# Study questions: a minibinder for ribosomal protein L7ae

The target is the 50S ribosomal protein L7ae from Bacillota.

Target sequence: MTGGRDGATIPECAQSQDPPDLAAIERCFRAARRKTVGTKQTLKAIKNESPRLVLVAEDADPQVVRPILELCRERRLAVVRVASMLELGRCCGIEVGAATASVIG

Starting minibinder sequence: QFVSEREVKEALYYQFQMNFDPDEDEYVEIEILFEKYVDKVYKALKKAGISASKKEVKRIARKYFYRTYNFFIDLKNQ

Modelled complex:
Amino acid sequence: MTGGRDGATIPECAQSQDPPDLAAIERCFRAARRKTVGTKQTLKAIKNESPRLVLVAEDADPQVVRPILELCRERRLAVVRVASMLELGRCCGIEVGAATASVIG
Amino acid sequence: QFVSEREVKEALYYQFQMNFDPDEDEYVEIEILFEKYVDKVYKALKKAGISASKKEVKRIARKYFYRTYNFFIDLKNQ
């Protein structure tokens, strides 16, 4: 029986200021019951659902990312920055890059 | 400069990330939605300088459309 407590929590993912723990992010995203991938759904979630974690790729288009970061700051939402869109896409379980994503619940 | 299957698949996923709203699009007839995304993918590839006919984009997009659609729907309904 594996009742381990090694699952990542949202605060643990958000606390890392050095290179983020991509495996923890992936486990967190996979375990979430409610989540978004992509700019349209993520922005909508920030406005309406107060995500526990917002994910942003550092190499994404600033025109896409800046409004998301500004709204996250206003709403005091946890943001984790991932080095590249390809890494973020992988965390989300897709074969392409993602600029933004979120975990709601 | 002919379009590859990977280019069409990637463009399709990208168009869903930018434009798909499950609150509205889940209730659109699936073939209508497919045609809209073929058009979006075609226009995006053309803007990127990738030579492709809409017929070829449509043929390839149909291979990946339902998988892509289901991925984004499942995110909402988890």
């Amino acid at each position: 029986m594996t009742g381990g407590r090694d699952g990542a929590t949202i605060p643990e993912c958000a606390q890392s200021q050095d290179p983020p723990d991509l495996a923890a992010i992936e486990r967190c995203f996979r375990a979430a019951r409610r989540k978004t991938v992509g700019t349209k759904q993520t922005l909508k979630a920030i406005k309406n659902e107060s995500p526990r974690l917002v994910l942003v790729a550092e190499d994404a288009d600033p025109q896409v990312v800046r409004p998301i970061l500004e709204l996250c700051r206003e709403r005091r939402l946890a943001v984790v920055r991932v080095a590249s869109m390809l890494e973020l896409g992988r965390c989300c379980g897709i074969e392409v890059g993602a600029a933004t994503a979120s975990v709601i619940g | 400069q002919f379009v590859s299957e990977r280019e069409v698949k990637e463009a399709l996923y990208y168009q869903f990330q930018m434009n798909f709203d499950p609150d509205e699009d889940e209730y659109v007839e699936i073939e209508i939605l497919f045609e809209k995304y073929v058009d979006k993918v075609y226009k995006a590839l053309k803007k990127a300088g990738i030579s492709a006919s809409k017929k070829e984009v449509k043929r390839i997009a149909r291979k990946y459309f339902y998988r892509t659609y289901n991925f984004f729907i499942d995110l909402k309904n988890q």

Every structure here is a computed model, and whether a change helps or harms binding is likewise a computational prediction that no experiment has confirmed.

1. F20 sits in the binder's loop after helix 1. What does the substitution F20W, one aromatic side chain for a larger one, do to the starting design? Prediction: binding is predicted to stay about the same, so the starting design remains the working design. F20 only grazes the target's K40 and Q41, while W20 rests more firmly on Q41. Binder residue M18 also gains contact with the target's V64. These additions bring no predicted benefit, and the contacts don't say why.

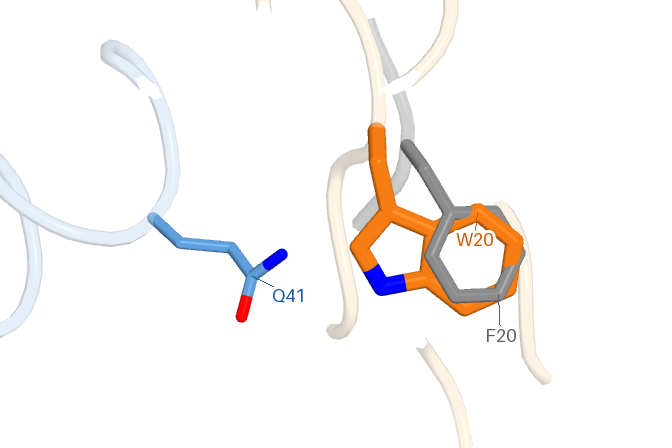
Close-up of F20W, with the old side chain in gray, the new one in orange and the target's Q41 in blue. Throughout, dashed lines are the polar contacts of just the one model drawn; the text counts only contacts that most of the models share.

2. F71 lies on helix 4. Can a smaller, non-aromatic but still hydrophobic side chain take its place, as in F71L? Prediction: the substitution is predicted to impair binding by a large margin, and it is not kept. In the working design F71 lies against the target's V37 and I94. With L71 the model no longer settles on a reliable placement, so no new contacts can be read. Leucine keeps the hydrophobic character but loses the ring, which suggests that hydrophobicity alone is not enough here.

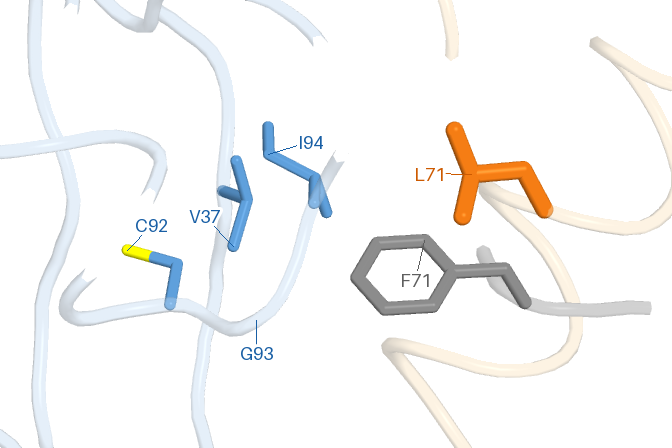
Close-up of F71L with the target's V37, C92, G93 and I94.

3. F2 is in the loop at the start of the binder chain. What follows from F2S, which trades a large hydrophobic side chain for a small polar one? Prediction: no real change in affinity is predicted, and the working design stays as it is. Neither F2 nor S2 holds a lasting contact with the target. A position that doesn't touch the partner would be expected to have little direct say in binding, and this result fits that.

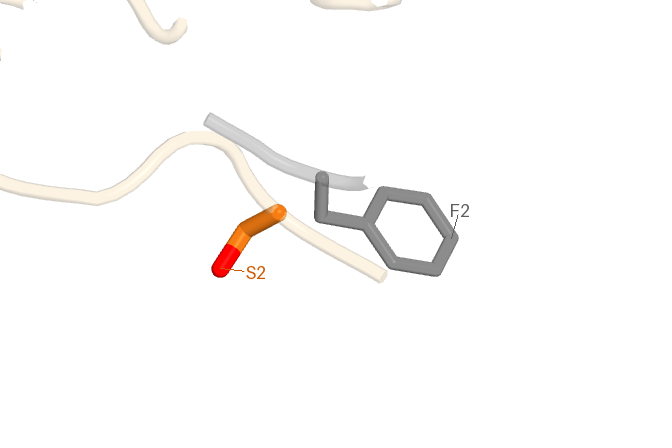
Close-up of F2S, with the old binder laid onto the new pose and no target residue close enough to be drawn.

4. K76 is near the end of helix 4. How does the design fare with K76P, which puts a proline into that helix? Prediction: predicted affinity decreases, and the substitution is dropped. K76 itself makes only a glancing contact with the target's R34, so little is lost directly. The variant's pose, however, is not modelled with confidence. Proline fits poorly within a helix, so a likely reason is disturbance of helix 4, which also carries F71, F72 and L75.

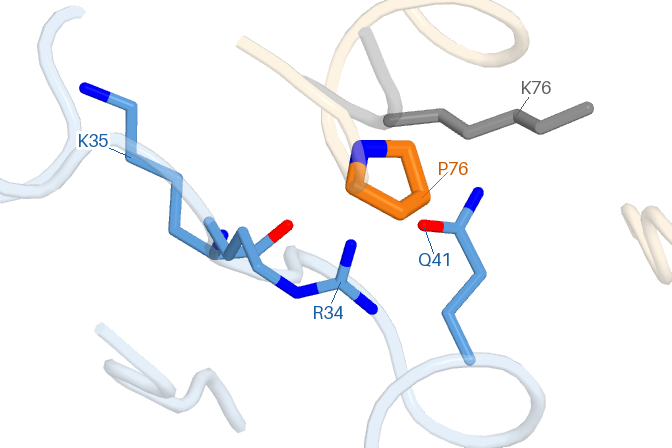
Close-up of K76P with the target's R34, K35 and Q41.

5. Two substitutions arrive together: D23Q on helix 2, which removes a negative charge, and F72H on helix 4, which swaps one ring for a more polar one. What is their joint effect? Prediction: the pair is predicted to impair binding, and neither substitution is carried forward. D23 forms a salt bridge with the target's K44, and F72 lies against V37. The variant gives no dependable pose. Losing the charge and adding polarity could each contribute, but this design cannot separate them.

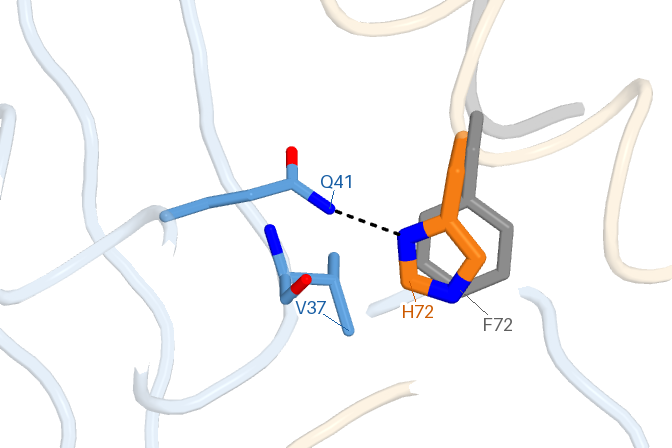
Close-up of F72H with the target's V37 and Q41.

6. Q17 is on helix 1. Is there room for the much larger tryptophan in Q17W? Prediction: predicted affinity decreases greatly, and the working design keeps Q17. This glutamine is modelled against the target's V37, G38 and A98. Its backbone hydrogen-bonds with the backbones of T39 and K40, and its side chain hydrogen-bonds to the backbone of G97. W17 yields no trustworthy placement. The probable difficulty is size, since Q17 sits among small residues such as G38 and A98.

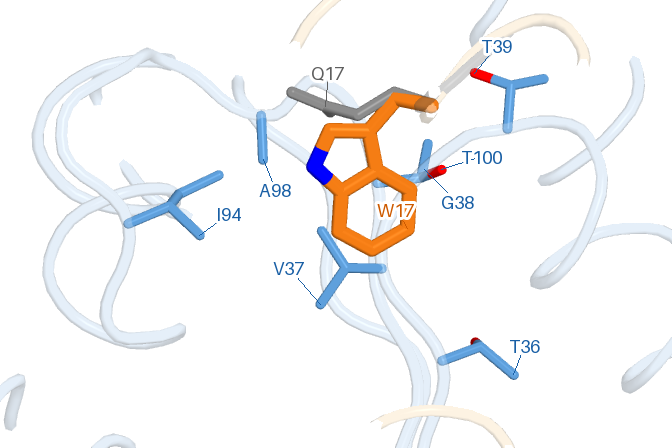
Close-up of Q17W, with the variant laid onto the earlier design's pose and the target's T36, V37, G38, T39, I94, A98 and T100 drawn.

7. P22 opens helix 2. What happens when P22K replaces this compact, uncharged residue with a long, positively charged one? Prediction: the substitution is predicted to impair binding severely, and P22 stays. In the working design, P22 sits against the target's Q41. The model finds no convincing pose with K22. One plausible reason is charge: neighboring binder residues D21 and D23 both pair with the target's K44, so another positive group is poorly suited to this area.

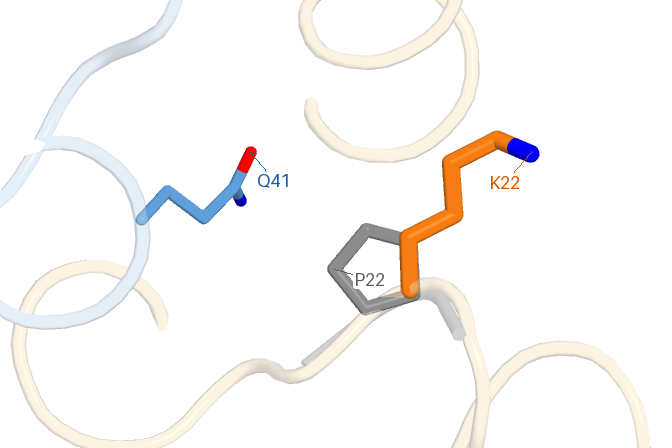
Close-up of P22K, with the variant laid onto the earlier design's pose and the target's Q41 drawn.

8. Two substitutions on helix 1 are made at once: K9N, which removes a positive charge, and N19Y, which adds an aromatic ring. Does the pair help or harm? Prediction: the pair is predicted to improve binding, and both substitutions enter the working design. The contacts do not explain this. K9 has a salt bridge with the target's E95, whereas N9 has no lasting contact, and residue 19 merely brushes K40 before and after. Since the two come together, neither can be given the credit.

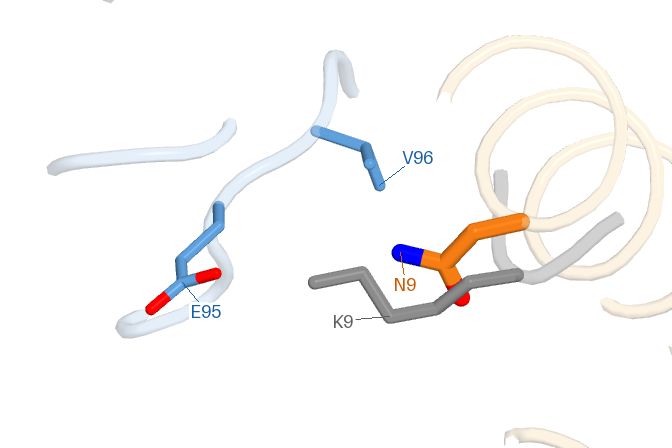
Close-up of K9N with the target's E95 and V96.

9. In the new working design, Q17E gives helix 1 a negative charge at almost unchanged size. Is that an easy exchange? Prediction: predicted affinity decreases, so Q17 is retained. E17 still lies against the target's G38 and A98, and it adds A99. Its side chain hydrogen-bonds to T39 and to the backbones of T39, A99 and T100. Yet its backbone bond with K40 is gone, as is its contact with V37. Elsewhere, E10 loses V96, while F71 and F72 both lose V37. The new polar bonds probably fail to repay the lost hydrophobic contact.

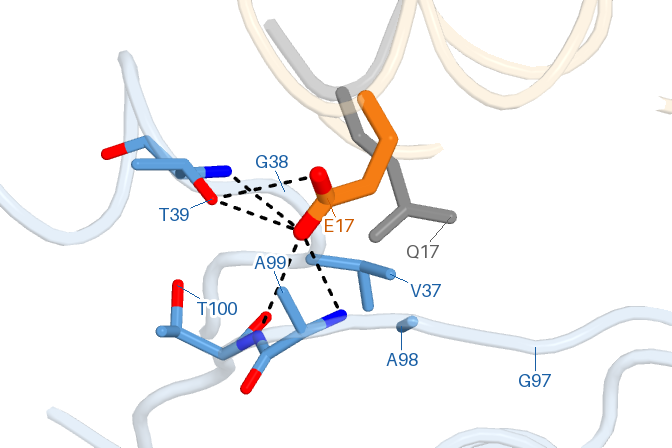
Close-up of Q17E with the target's V37, G38, T39, G97, A98, A99 and T100.

10. Would a long, flexible hydrophobic side chain serve at position 71 of helix 4, as in F71M? Prediction: binding is again predicted to be far weaker, and F71 remains in place. The phenylalanine's contacts with the target's V37 and I94 cannot be traced in the variant, whose pose is unreliable. Like leucine, methionine is hydrophobic but has no ring. The two results together suggest that the aromatic side chain itself matters at this position.

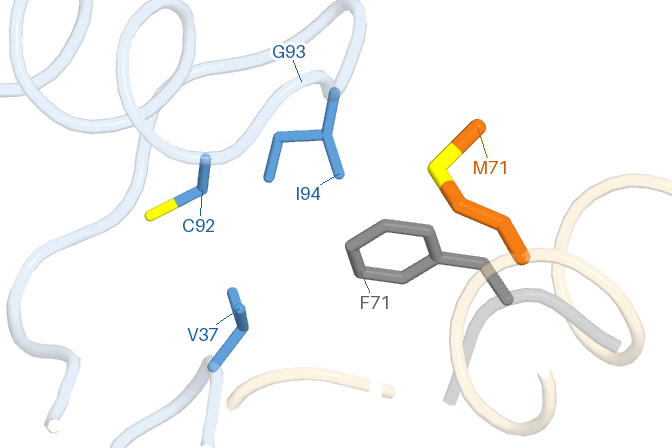
Close-up of F71M with the target's V37, C92, G93 and I94.

11. F20, in the loop after helix 1, has already been exchanged for tryptophan. What does F20R do, putting a positive charge there instead? Prediction: a large loss of predicted affinity, and the substitution is rejected. F20 lightly touches the target's K40 and Q41, and R20 leaves the model without a firm pose. Tryptophan was tolerated here, so size alone is an unlikely cause. Positive charge close to K40 is a more natural explanation, though the contacts cannot prove it.

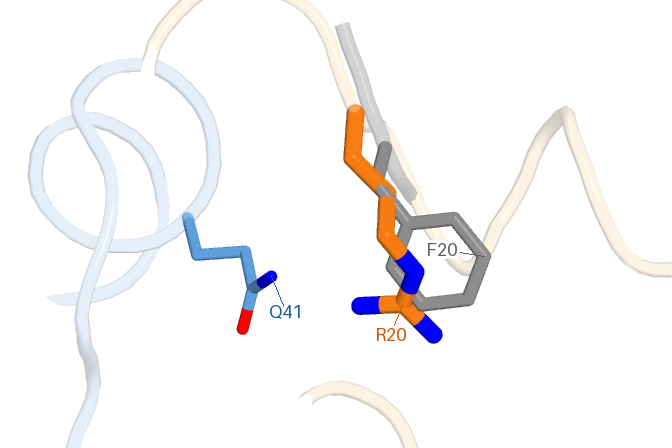
Close-up of F20R with the target's Q41.

12. Q17E returns, now joined by Y13F, which removes a hydroxyl group one helical turn earlier on helix 1. Does the partner alter the result? Prediction: together they are predicted to improve binding, and both join the working design. F13 keeps the tyrosine's contacts with the target's I94 and V96. E17 lies against G38 and A98, and its backbone again bonds with those of both T39 and K40. Q17E alone was predicted to be harmful, so its value appears to depend on F13. Y13F has not been tested by itself.

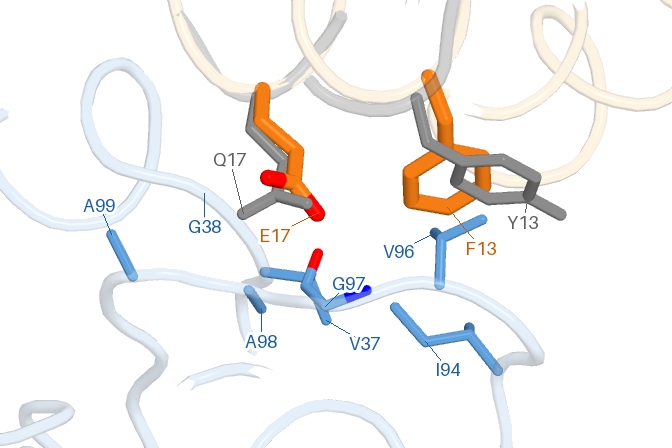
Close-up of Q17E and Y13F with the target's V37, G38, I94, V96, G97, A98 and A99.

13. Y14L and E17L place two leucines on helix 1, removing a ring and a charge. Is a more uniformly hydrophobic helix better? Prediction: the pair is predicted to impair binding by a wide margin, and the working design is unchanged. Y14 has only light contact with the target's V64 and M85. E17 has the larger role, touching G38 and A98 and bonding through its backbone with T39 and K40. No reliable pose emerges for the variant, and the two substitutions cannot be judged separately.

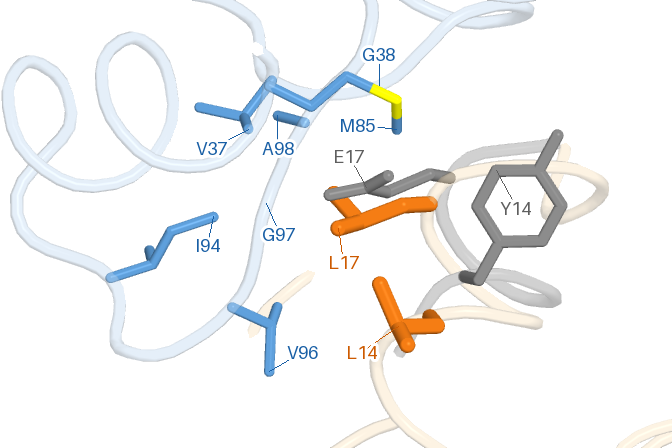
Close-up of E17L and Y14L with the target's V37, G38, M85, I94, V96, G97 and A98.

14. F72, next to F71 on helix 4, is now changed by itself. What does F72T do, with its small, partly polar side chain? Prediction: predicted affinity falls sharply, and F72 is kept. The phenylalanine rests against the target's V37, and T72 gives no secure pose in which to look for a substitute contact. Threonine offers much less hydrophobic surface, a likely reason for the loss. This isolates position 72, which the earlier pairing of F72H with D23Q did not.

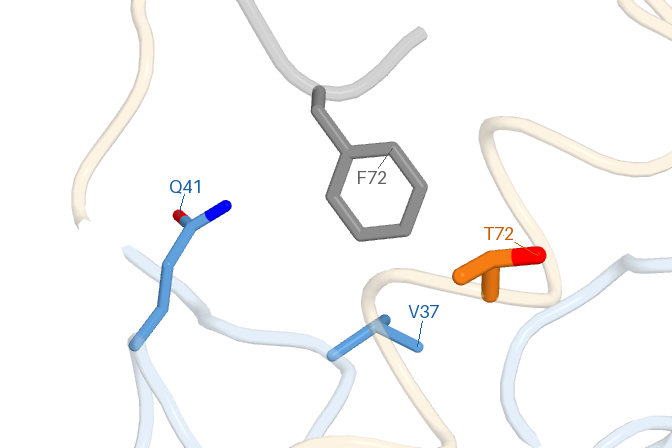
Close-up of F72T, with the variant laid onto the earlier design's pose and the target's V37 and Q41 drawn.

15. E17F puts a ring on helix 1, while F71H makes the ring on helix 4 more polar. Can the two substitutions work together? Prediction: they are predicted to impair binding greatly, and neither is adopted. E17 touches the target's G38 and A98 and has backbone bonds with T39 and K40, while F71 lies against V37 and I94. The model places neither new side chain reliably. Other replacements of F71 were costly alone, so F71H may be enough to cause the loss, but the share of each remains unknown.

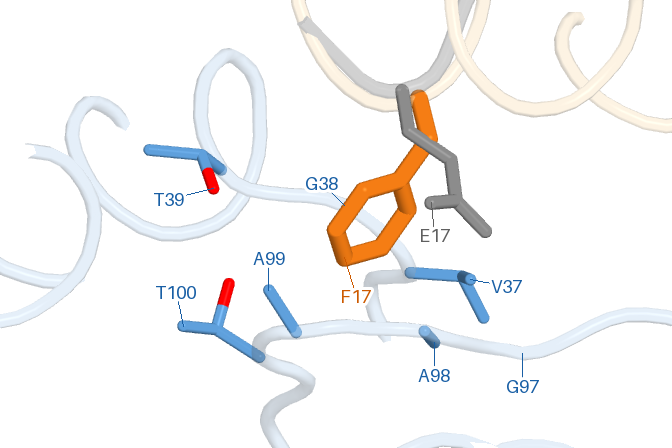
Close-up of E17F, with the variant laid onto the earlier design's pose and the target's V37, G38, T39, G97, A98, A99 and T100 drawn.

16. M18L, on helix 1, exchanges one hydrophobic side chain for another of similar size. Does so mild a substitution register? Prediction: yes, predicted affinity increases, and L18 becomes part of the working design. Both M18 and L18 lie against the target's V64, so the direct contact is essentially preserved. The recorded difference is nearby, where Y14 now sits firmly against M85. That added hydrophobic contact may contribute to the gain.

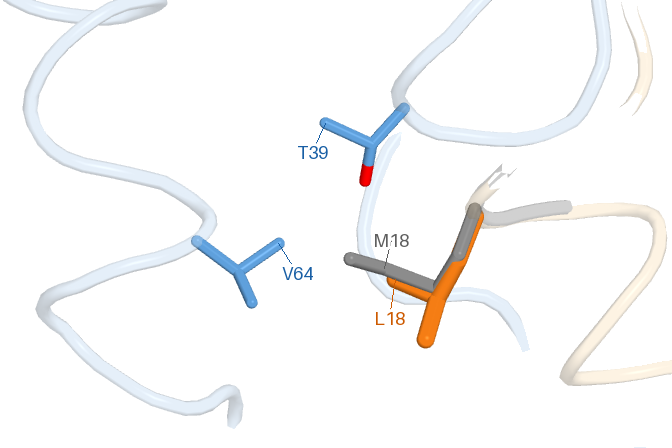
Close-up of M18L with the target's T39 and V64.

17. F20M in the loop and F71M on helix 4 bring in two methionines. Does position 71 accept methionine in this improved background? Prediction: no, the pair is predicted to bind far more weakly, and it is set aside. M20 brushes the target's K40 and Q41 just as F20 does. M71 keeps I94 but loses V37. E17 gains contact and side-chain hydrogen bonds with T39 but loses its backbone bond with K40, D21 loses packing against K44, and L75 loses K35. F71M alone was also costly, so it is the likelier source.

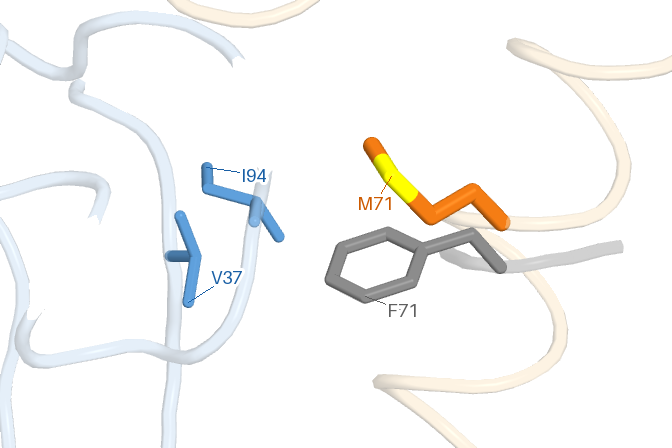
Close-up of F71M with the target's V37 and I94.

18. L18D puts a negative charge on helix 1, and Y19W enlarges the neighboring ring. How does the working design respond? Prediction: the two are predicted to impair binding, and L18 and Y19 stay. L18 rests on the target's V64, while D18 gives that up for a faint touch on K40. Residue 19 only skims K40 in either form. Y14 moves from M85 to V96, and E10 loses V96. A charged side chain is a poor replacement for a hydrophobic one beside valine, so L18D is the likelier cause, though it is not isolated.

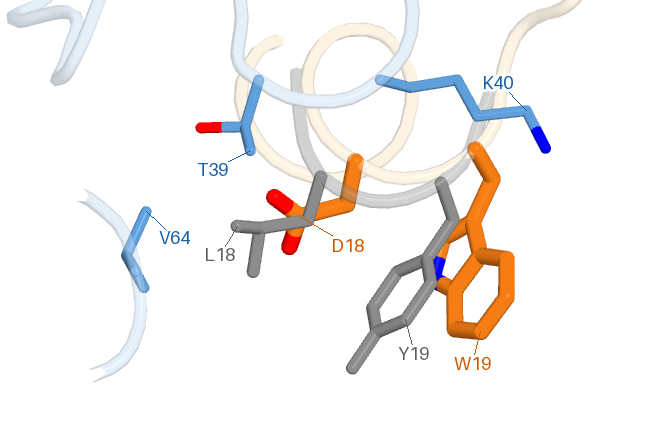
Close-up of L18D and Y19W with the target's T39, K40 and V64.

19. F13Y restores a hydroxyl on helix 1, and D21E lengthens an acidic side chain in the loop while keeping its charge. Is either detail important? Prediction: as a pair they are predicted to impair binding badly, and the working design stands. F13 lies against the target's I94 and V96, and D21 contacts K40 and K44, with a salt bridge to K44. The variant has no confident placement. The loss shows that keeping the charge does not rescue the pair, but not which substitution does the damage.

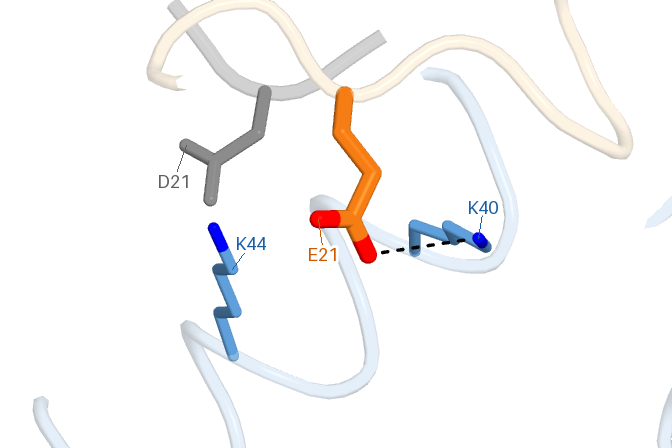
Close-up of D21E with the target's K40 and K44.

The best design overall is the one reached with M18L. It differs from the start by K9N, Y13F, Q17E, M18L and N19Y, and it is predicted to bind far better than the starting design.

Final design sequence: QFVSEREVNEALFYQFELYFDPDEDEYVEIEILFEKYVDKVYKALKKAGISASKKEVKRIARKYFYRTYNFFIDLKNQ

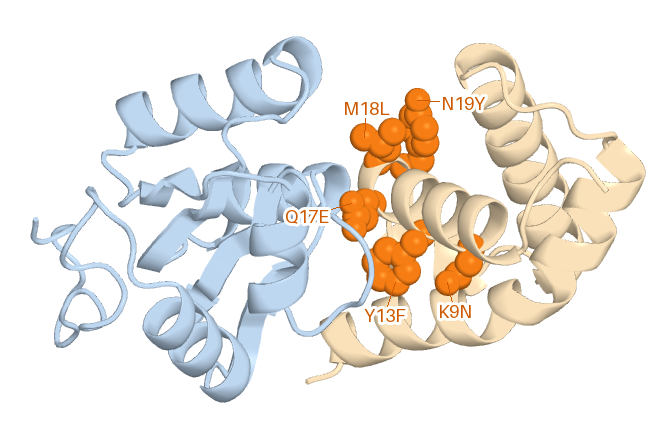
The whole final complex, with the target in pale blue, the binder in pale orange and the side chains that differ from the start as orange spheres.

What does this target want from a binder? The predictions favor a hydrophobic core with acidic residues at its edge. On helix 4, F71 meets V37 and I94, and F72 meets V37. Both positions favor phenylalanine: leucine and methionine fail at 71, threonine fails at 72, and histidine appears only in losing pairs. L75 adds contact with K35, T36 and V37, but is untested.

On helix 1, position 13 favors an aromatic side chain against I94 and V96, with phenylalanine the better partner for E17. Position 17 lies close to G38 and A98, where tryptophan is predicted to be very costly. Glutamate there is favored only alongside F13. Position 18 suits a hydrophobic side chain facing V64, with leucine ahead of methionine and aspartate probably unfavorable.

Around K40 and K44, the predictions favor negative charge from D21 and D23, although both were changed only in pairs. Added positive charge nearby, as in P22K or F20R, is best avoided, and so is proline near the end of helix 4. Position 2 seems free to vary, and position 20 tolerates tryptophan. The K9 salt bridge with E95 appears dispensable, but that rests on a substitution made together with N19Y.